Side-chain requirements of a minibinder directed at uridine kinase

The target was uridine kinase from Eubacteriales, possibly a single domain of the enzyme. The site comprised several beta strands, their adjoining loops and parts of nearby helices.

Target sequence: MISQILQAIRSLPQDHPAVVAIDGRCASGKTTLAARLKQELHCPVFPLDDFFLRPEQRTPQRLAQPGGNVDYERFAQEVLLPWREGKPFFYRPYNCHTQAFDPAVWVSPGTLAIAEGSYSCHPAFWEQADLHLFLTVDPTVQQQRILARNGPEGWKVFQSKWIPLEERYFTAFSIPQRCELCFDTTNFSFK

Starting sequence of the 65-residue minibinder: MSRERLSFEGVQLYVRDASGNERRQPIPPSQREAVRERRRELAAAYRDDPDMQAFLRAVRREVFG

The two are predicted to dock like this:
């Protein structure tokens, strides 16, 4: 997996700042993969988890859209577009638990960045990524990993809310079918 | 959770280098003009966004005193 991804990254055009998008199912190991690639490539990781909608943005019309629970406009505007311009910039991570922005991040320009999280391949900014990865996991193993990480009450929220939202997005935009590289992590061990 | 909608109390800027390492540290002097330019761009683009305007004032205070 890692060596195939590194080979694909080395083949990317070098005439602009590159972006690799890591999309996939929750508990498929996206964060672990991104952390490993960050270590190997010395590149920033921009997590989609910092870009959920703020309360005033959560209209019924917006939430009915596939992927509509993500502030994909703000991710494009604050992160991907400035990164692609090769200029330093800042972005505002939104914390949905405190319902406030965390401290802002000032980012130096570079040659490669990773966008990581479910919805990282959203059509609104698909063209801003040079490589699209999709991680999947068997539903039974997904449940086991979420139970171990988030407990039974957390699993109930994932099962009833977060997983169905993700699956609607994946289906509506054919995300797994469009990504250039797809990996099943069911048999992977994450330490 | 908190009833706060958007809070900019105590804006703290983290520096992320080209290798992706994050640290909470002052903006280097070599970056101050770039911060000034980006702040101007956002102030114009988000003229009618009070939360962005409040954030940009906090960045000004944090970086330029």
């Amino acid at each position: 997996m890692i060596s195939q991804i590194l080979q694909a990254i080395r083949s990317l055009p070098q005439d602009h700042p590159a972006v690799v998008a890591i999309d996939g199912r929750c508990a498929s190991g996206k964060t672990t993969l991104a952390a490993r690639l960050k270590q190997e490539l010395h590149c920033p990781v921009f997590p989609l988890d910092d870009f959920f909608l703020r309360p005033e943005q959560r209209t019924p019309q917006r939430l009915a859209q596939p992927g509509g629970n993500v502030d994909y406009e703000r991710f494009a505007q604050e992160v991907l577009l400035p990164w692609r311009e090769g200029k330093p910039f800042f972005y505002r991570p939104y914390n949905c638990h405190t319902q406030a922005f965390d401290p802002a991040v000032w980012v130096s320009p570079g040659t490669l960045a990773i966008a990581e999280g479910s919805y990282s391949c959203h059509p609104a900014f698909w063209e801003q990524a040079d490589l699209h990865l999709f991680l999947t996991v068997d539903p039974t193993v997904q449940q086991q990993r979420i139970l171990a990480r988030n407990g039974p009450e957390g699993w109930k929220v994932f099962q009833s809310k977060w997983i169905p939202l993700e699956e609607r997005y994946f289906t509506a935009f054919s995300i797994p079918q469009r990504c250039e590289l797809c990996f099943d992590t069911t048999n992977f061990s994450f330490k | 959770m908190s009833r706060e909608r958007l809070s900019f109390e105590g804006v703290q800027l983290y520096v992320r280098d080209a290798s992706g390492n994050e640290r909470r540290q002052p903006i280097p002097p070599s970056q101050r003009e770039a911060v000034r330019e980006r702040r101007r761009e956002l102030a114009a683009a988000y003229r009618d966004d009070p939360d962005m305007q409040a954030f940009l004032r906090a960045v000004r205070r944090e970086v330029f005193g």

Nothing was tested at the bench, and all structures and effects on binding were computed. In each round, a script made one mutation in the template, meaning the best design up to that point.

In the starting model, the binder's first strand paired with the target backbone at Ala104, Trp106 and Ser108. Its two helices covered the target's Phe90 and Trp106, its N-terminal loop lay by the target's Phe101, and the turn after its first strand reached the target's His42.

Round 1 made Y46W, and the modelled interaction got weaker. Binder Tyr46, in the loop between the helices, had rested against the target's Gln77. The variant could not be placed reliably, so a poor fit of the larger indole ring was only a possible explanation.

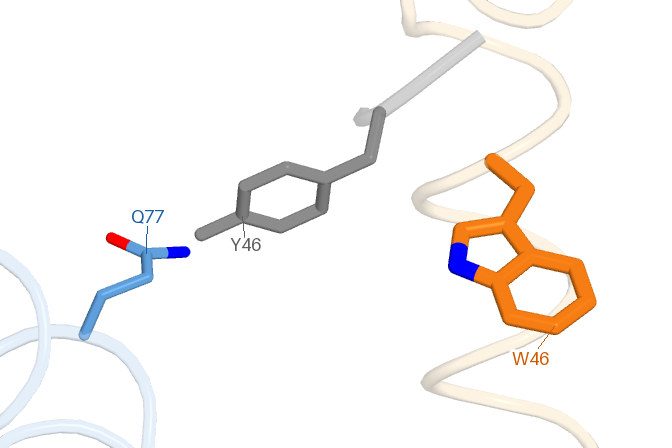
Y46W overlaid on the earlier pose near target Gln77, with the old side chain gray, the new one orange and the target blue. These views use one predicted model apiece and draw its polar contacts as dashes; a bond that most other predictions lack is treated as absent in the text.

F55Y, in round 2, was disfavored by the calculation. From the second helix, binder Phe55 had contacted the target's Phe90, Arg92 and Ala104. An added hydroxyl may have been costly to bury among these residues, although the variant's position was too uncertain to confirm this.

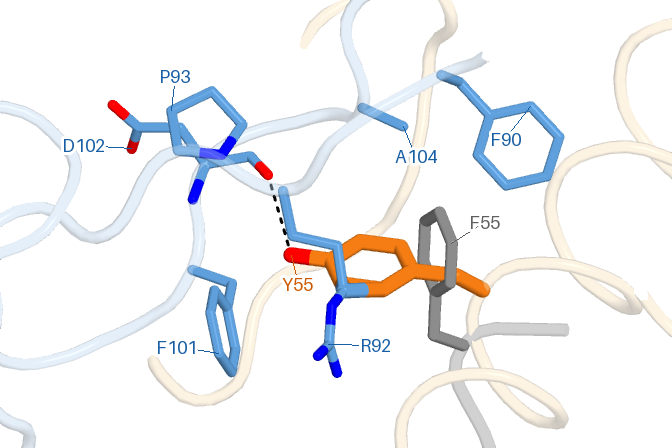
F55Y with target Phe90, Arg92, Pro93, Phe101, Asp102 and Ala104.

With L56A in round 3, predicted affinity fell. Leu56, on the same binder helix, had leaned on the target's Phe90. No dependable binding arrangement emerged, but shortening the side chain to a methyl group presumably removed hydrophobic cover from that ring.

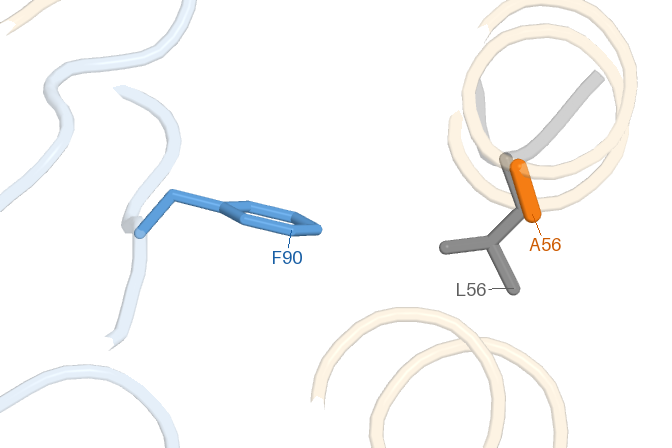
L56A beside target Phe90.

Round 4 introduced L6Q, and predicted affinity rose, making this variant the template. In the binder's N-terminal loop, Leu6 had only grazed the target's Phe101. Glutamine formed no lasting contact, and binder Tyr14 lost touch with target Val105, so the contacts did not explain the gain. A polar side chain may simply have suited a position so little buried by the target.

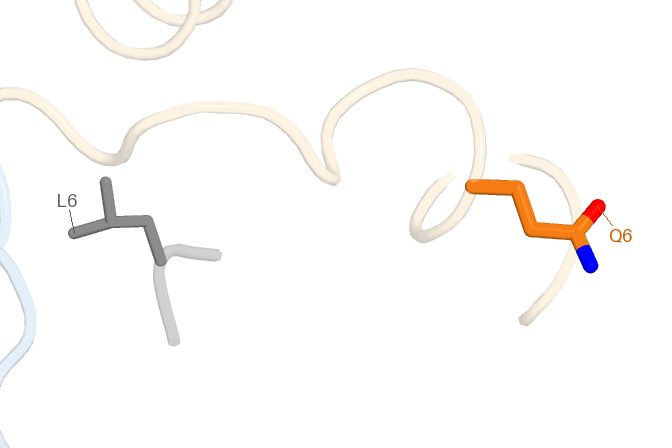
L6Q with the old binder overlaid on the new pose and no target residue near enough to draw.

In round 5, V35M made the modelled interaction much weaker. Val35, on the binder's first helix, had sat against the target's Trp106. The variant had no trustworthy placement, but the longer methionine might have been hard to accommodate between helix and indole.

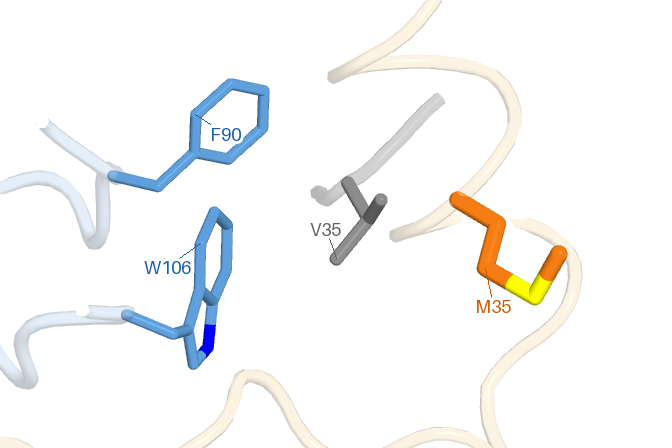
V35M superimposed on the earlier pose, with target Phe90 and Trp106.

Round 6 tested A18Y, which the calculation strongly disfavored. Ala18, in the turn between the binder's strands, had lightly brushed the target's His42, Cys43, Pro44, Ser108 and Pro109. So many neighbors suggested little room for an aromatic ring, though the variant's pose remained unresolved.

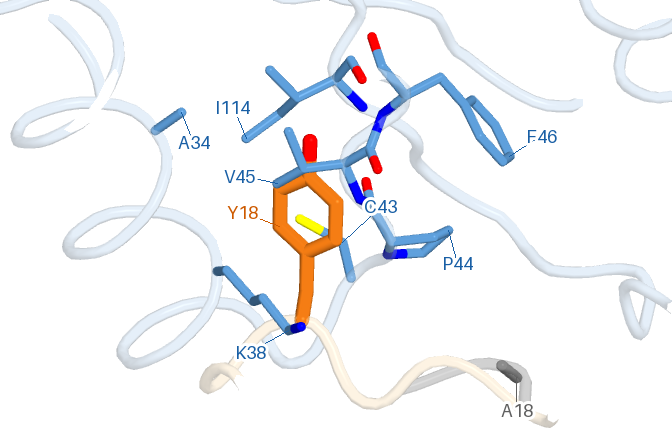
A18Y superimposed on the earlier pose, among target residues including Lys38, Cys43, Pro44 and Phe46.

S19E, in round 7, left predicted affinity about the same and was not retained. Ser19, in the same binder turn, had touched the target's His42 and shared a backbone hydrogen bond with its Cys43. Glutamate kept the His42 contact, while its backbone bonded to target Lys38 instead. One main-chain bond apparently substituted for another, and the new charge found no partner.

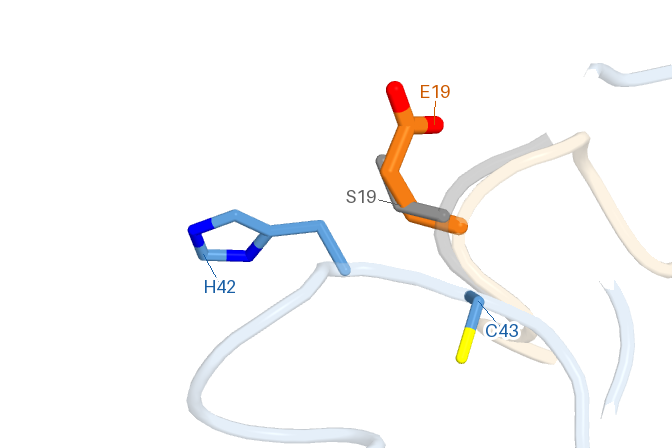
S19E with target His42 and Cys43.

Round 8 brought R16F, and the modelled interaction weakened. Arg16, on the binder's first strand, had lain against the target's Phe46, Tyr91, Val105 and Val107, hydrogen bonding to Tyr91 and the Val45 backbone. Phenylalanine preserved only the contacts with Val105 and Val107 and the backbone pairing with target Trp106, losing the pairing with Ser108. The rigid ring probably could not follow the path of a slender, flexible chain.

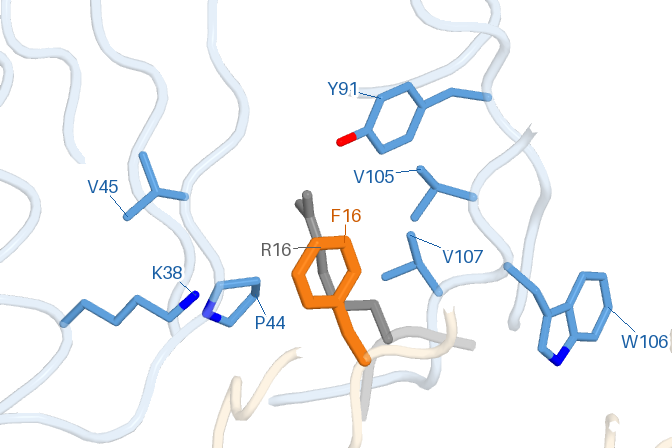
R16F among target residues including Val45, Tyr91, Val105, Trp106 and Val107.

In round 9, V11M raised predicted affinity greatly, and it joined L6Q in the template. Binder Val11, in the loop before the first strand, had made marginal contact with the target's Ala104, and methionine had no steady partner. Elsewhere, binder Gln6 settled against target Ala100 and Phe101 and hydrogen bonded to the Phe101 backbone. Binder Gln12 gave up its contacts with target Pro103 and Ala104, and binder Arg16 its bond to target Val45. The benefit therefore seemed indirect, perhaps arising from a rearranged loop.

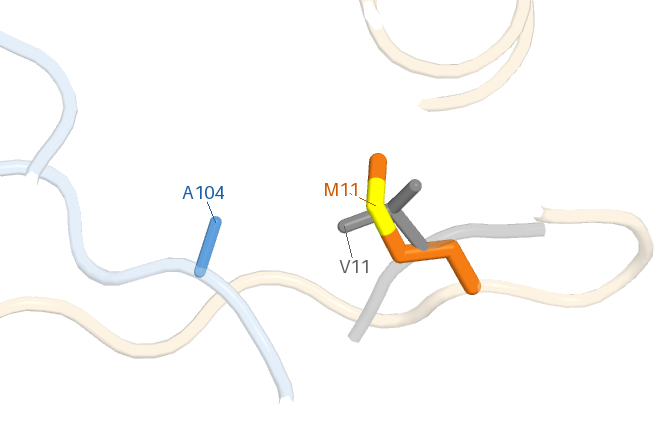
V11M near target Ala104.

F8Y followed in round 10, and predicted affinity fell sharply. Phe8, in the binder's N-terminal loop, had lain against the target's Phe101, whereas tyrosine hydrogen bonded to target Arg92. Binder Arg16 regained bonds to target Val45 and Tyr91, but binder Gln6, Arg38 and Tyr46 lost their packing against target Ala100, Phe90 and Glu78, respectively. The added hydrogen bonds apparently did not repay the lost aromatic and other contacts.

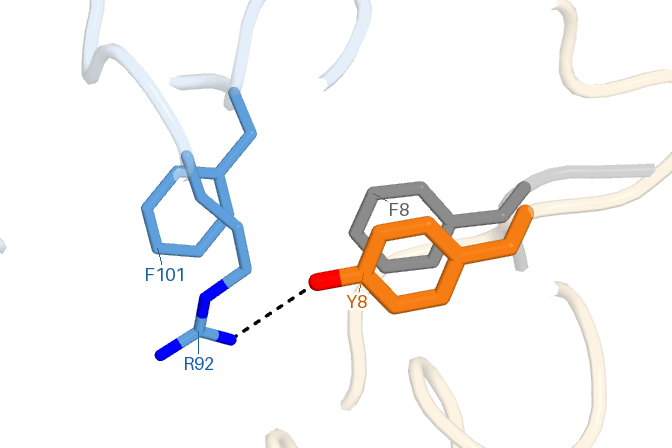
F8Y with target Arg92 and Phe101.

The mutation in round 11, V35I, was strongly disfavored by the calculation. Both side chains touched the target's Phe90 and Trp106. Farther away, binder Arg16 gained contact with target Pro44 but lost a hydrogen bond to Ser108, binder Tyr14 left target Pro103, and binder Tyr46 lost its bond to target Glu78. Together with V35M, this suggested that a side chain larger than valine displaced the binder.

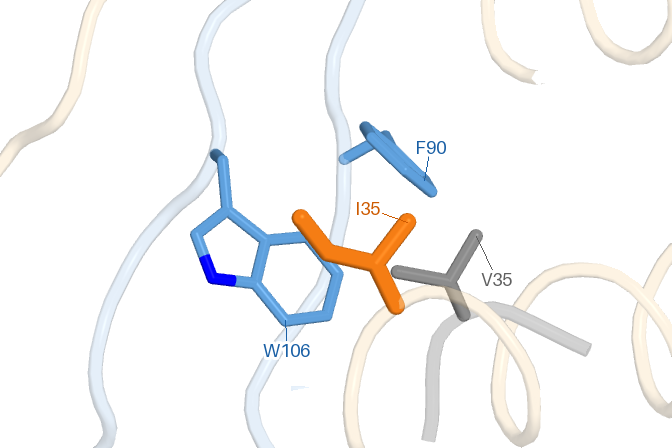
V35I with target Phe90 and Trp106.

Round 12 made A18S, with essentially no change in the modelled interaction, and the template kept alanine. Both residues skimmed the target from His42 to Pro44 and from Ser108 to Gly110. Given the result with tyrosine, size seemed to matter more than polarity in this part of the turn.

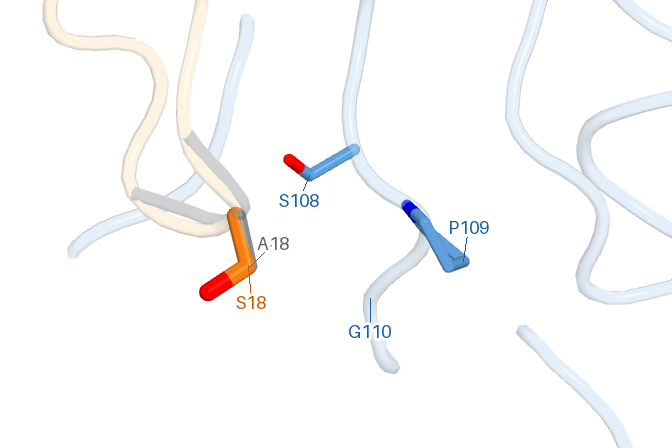
A18S beside target Ser108, Pro109 and Gly110.

With F8M in round 13, the modelled interaction became far weaker. Methionine did not keep the contact with target Phe101, and binder Gln6 lost its hold on target Ala100 and Phe101. New contacts from binder Ile27 and Arg38 to target Phe90 and Phe89 did not compensate. Both substitutions at position 8 thus pointed to a plain phenyl ring as an anchor for the loop.

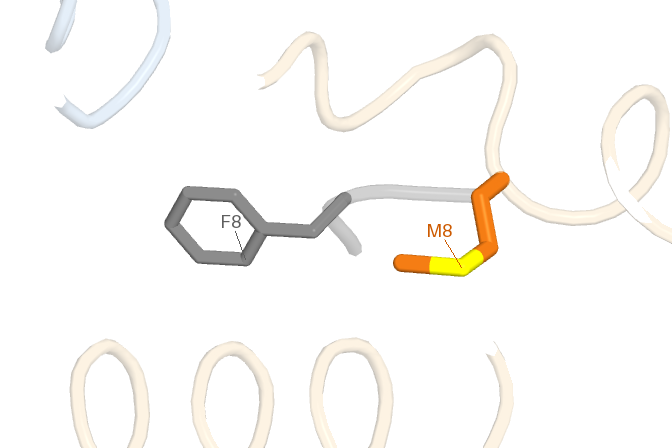
F8M with the old binder overlaid on the new pose and no target residue within drawing range.

Round 14 restored the original residue with Q6L, and predicted affinity dropped steeply. In the template, binder Gln6 touched target Ala100 and Phe101 and bonded to the latter's backbone, which a leucine side chain cannot do. The variant could not be positioned with confidence. The loss exceeded the gain in round 4, suggesting that glutamine mattered more once Met11 was present in the binder.

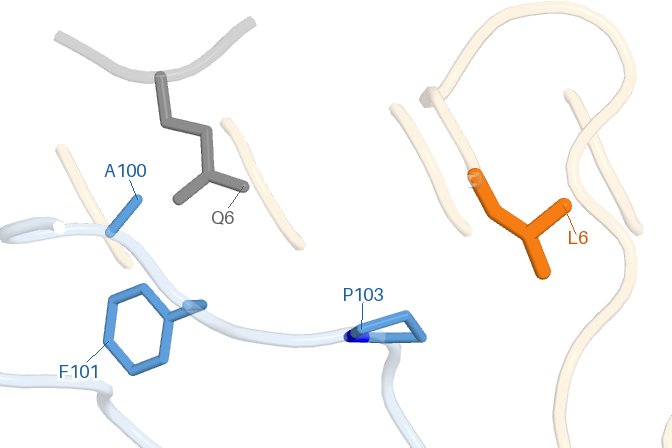
Q6L superimposed on the earlier pose, with target Ala100, Phe101 and Pro103.

In round 15, A34I was heavily disfavored by the calculation. Ala34, on the binder's first helix, had set its methyl group against the target's Trp106. No reliable pose was obtained, but a bulky, branched residue plausibly kept the helix from approaching, as was inferred for the neighboring position 35.

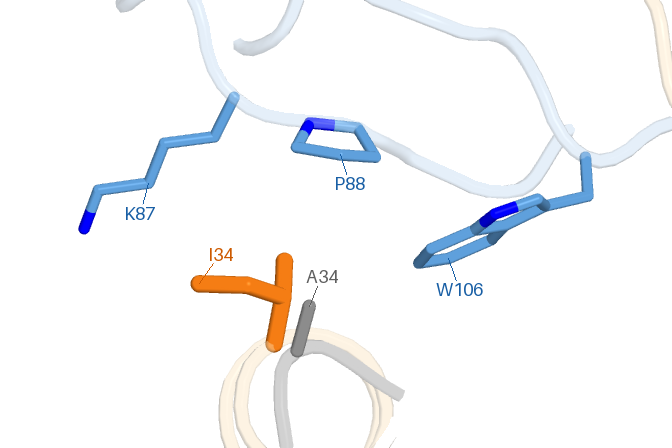
A34I with target Lys87, Pro88 and Trp106.

Round 16 introduced V15I, and predicted affinity fell a long way. On the binder's first strand, valine had only fringed target Val105 and Trp106, while isoleucine engaged Trp106 more fully. Binder Glu4 also reached target Ala100, and binder Arg16 reached target Pro44 and Val45. However, binder Gln6 detached from Ala100 and Phe101, which may have outweighed these gains.

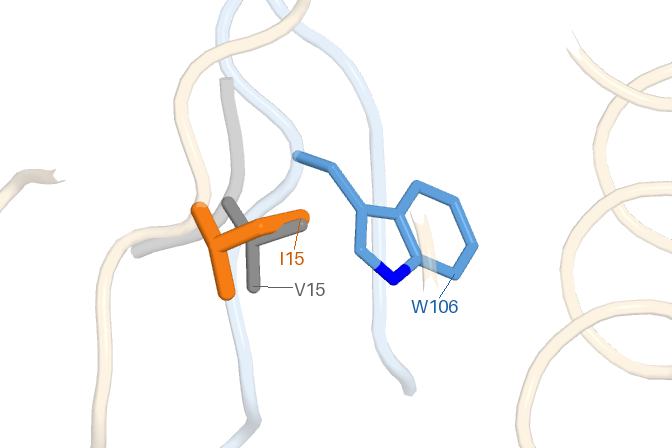
V15I beside target Trp106.

R16M, in round 17, made the modelled interaction stronger and was carried into the template. By this stage, binder Arg16 had no steady side-chain hydrogen bonds to the target. Methionine kept its contacts with target Val105 and Val107 and its backbone bonds to Trp106 and Ser108, and added contact with target Phe46, although binder Arg38 left target Phe90. An uncharged, flexible chain probably fitted this hydrophobic patch in a way that phenylalanine, tried on an earlier template, had not.

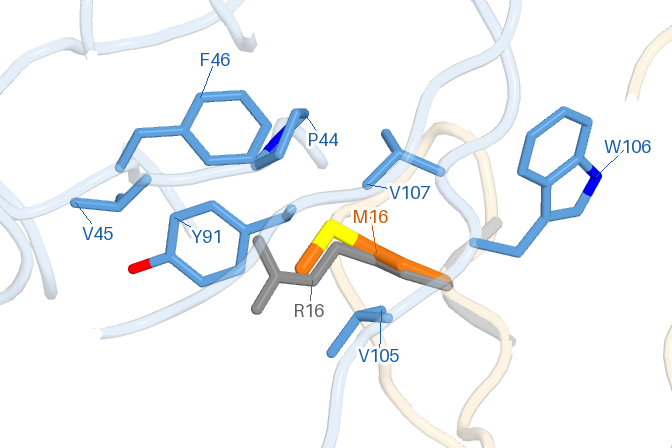
R16M among target residues including Phe46, Tyr91, Val105 and Val107.

Round 18 tested Y46H, and the modelled interaction got much weaker. Binder Tyr46 had lain along the target's Gln77 and Glu78 and hydrogen bonded to the latter. Histidine held no persistent contact, and the distant binder Gln6 again came away from target Ala100 and Phe101. With tryptophan also disfavored, tyrosine's particular reach and hydroxyl appeared to suit this edge of the site.

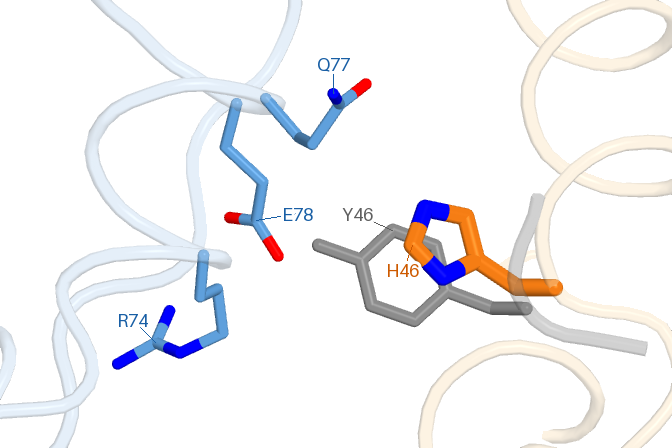
Y46H with target Arg74, Gln77 and Glu78.

The best design overall was L6Q+V11M+R16M. The calculation favored it far above the start and predicted its interface with confidence.

Final sequence: MSRERQSFEGMQLYVMDASGNERRQPIPPSQREAVRERRRELAAAYRDDPDMQAFLRAVRREVFG

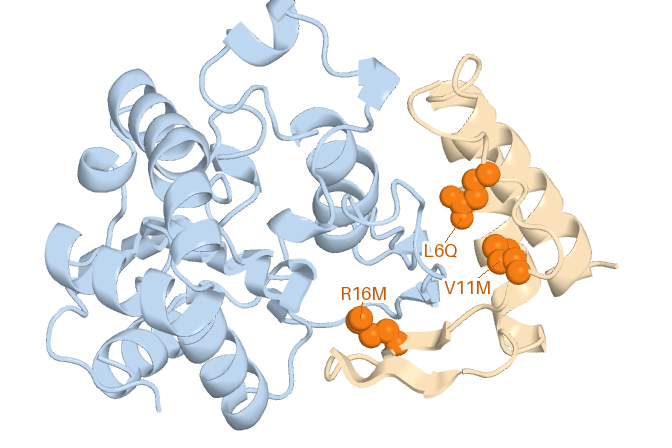
The whole final complex, with the target pale blue, the binder pale orange and the side chains of L6Q+V11M+R16M as orange spheres.

Taken together, the predictions favored a binder strand paired with the target backbone from Ala104 to Ser108 through binder Tyr14 and Met16. Position 16 did best with a flexible hydrophobic chain reaching target Phe46, Val105 and Val107, and poorly with a phenyl ring. Over the target's Phe90 and Trp106, the calculation preferred compact binder residues at Ala34 and Val35 and larger nonpolar ones at Phe55 and Leu56. Around target Phe101, it favored binder Phe8 for ring contact and Gln6 for a hydrogen bond to the backbone, with Met11 apparently helping indirectly. Beside target Gln77 and Glu78, it preferred tyrosine at binder position 46.

The binder changes to avoid, by these predictions, were added bulk at positions 15, 18, 34 and 35, a hydroxyl on Phe8 or Phe55, and truncation of Leu56. Serine at 18 and glutamate at 19 were tolerated without benefit. New contacts were no guarantee of higher predicted affinity, particularly when they came with a looser hold of the N-terminal loop on the target's Ala100 and Phe101.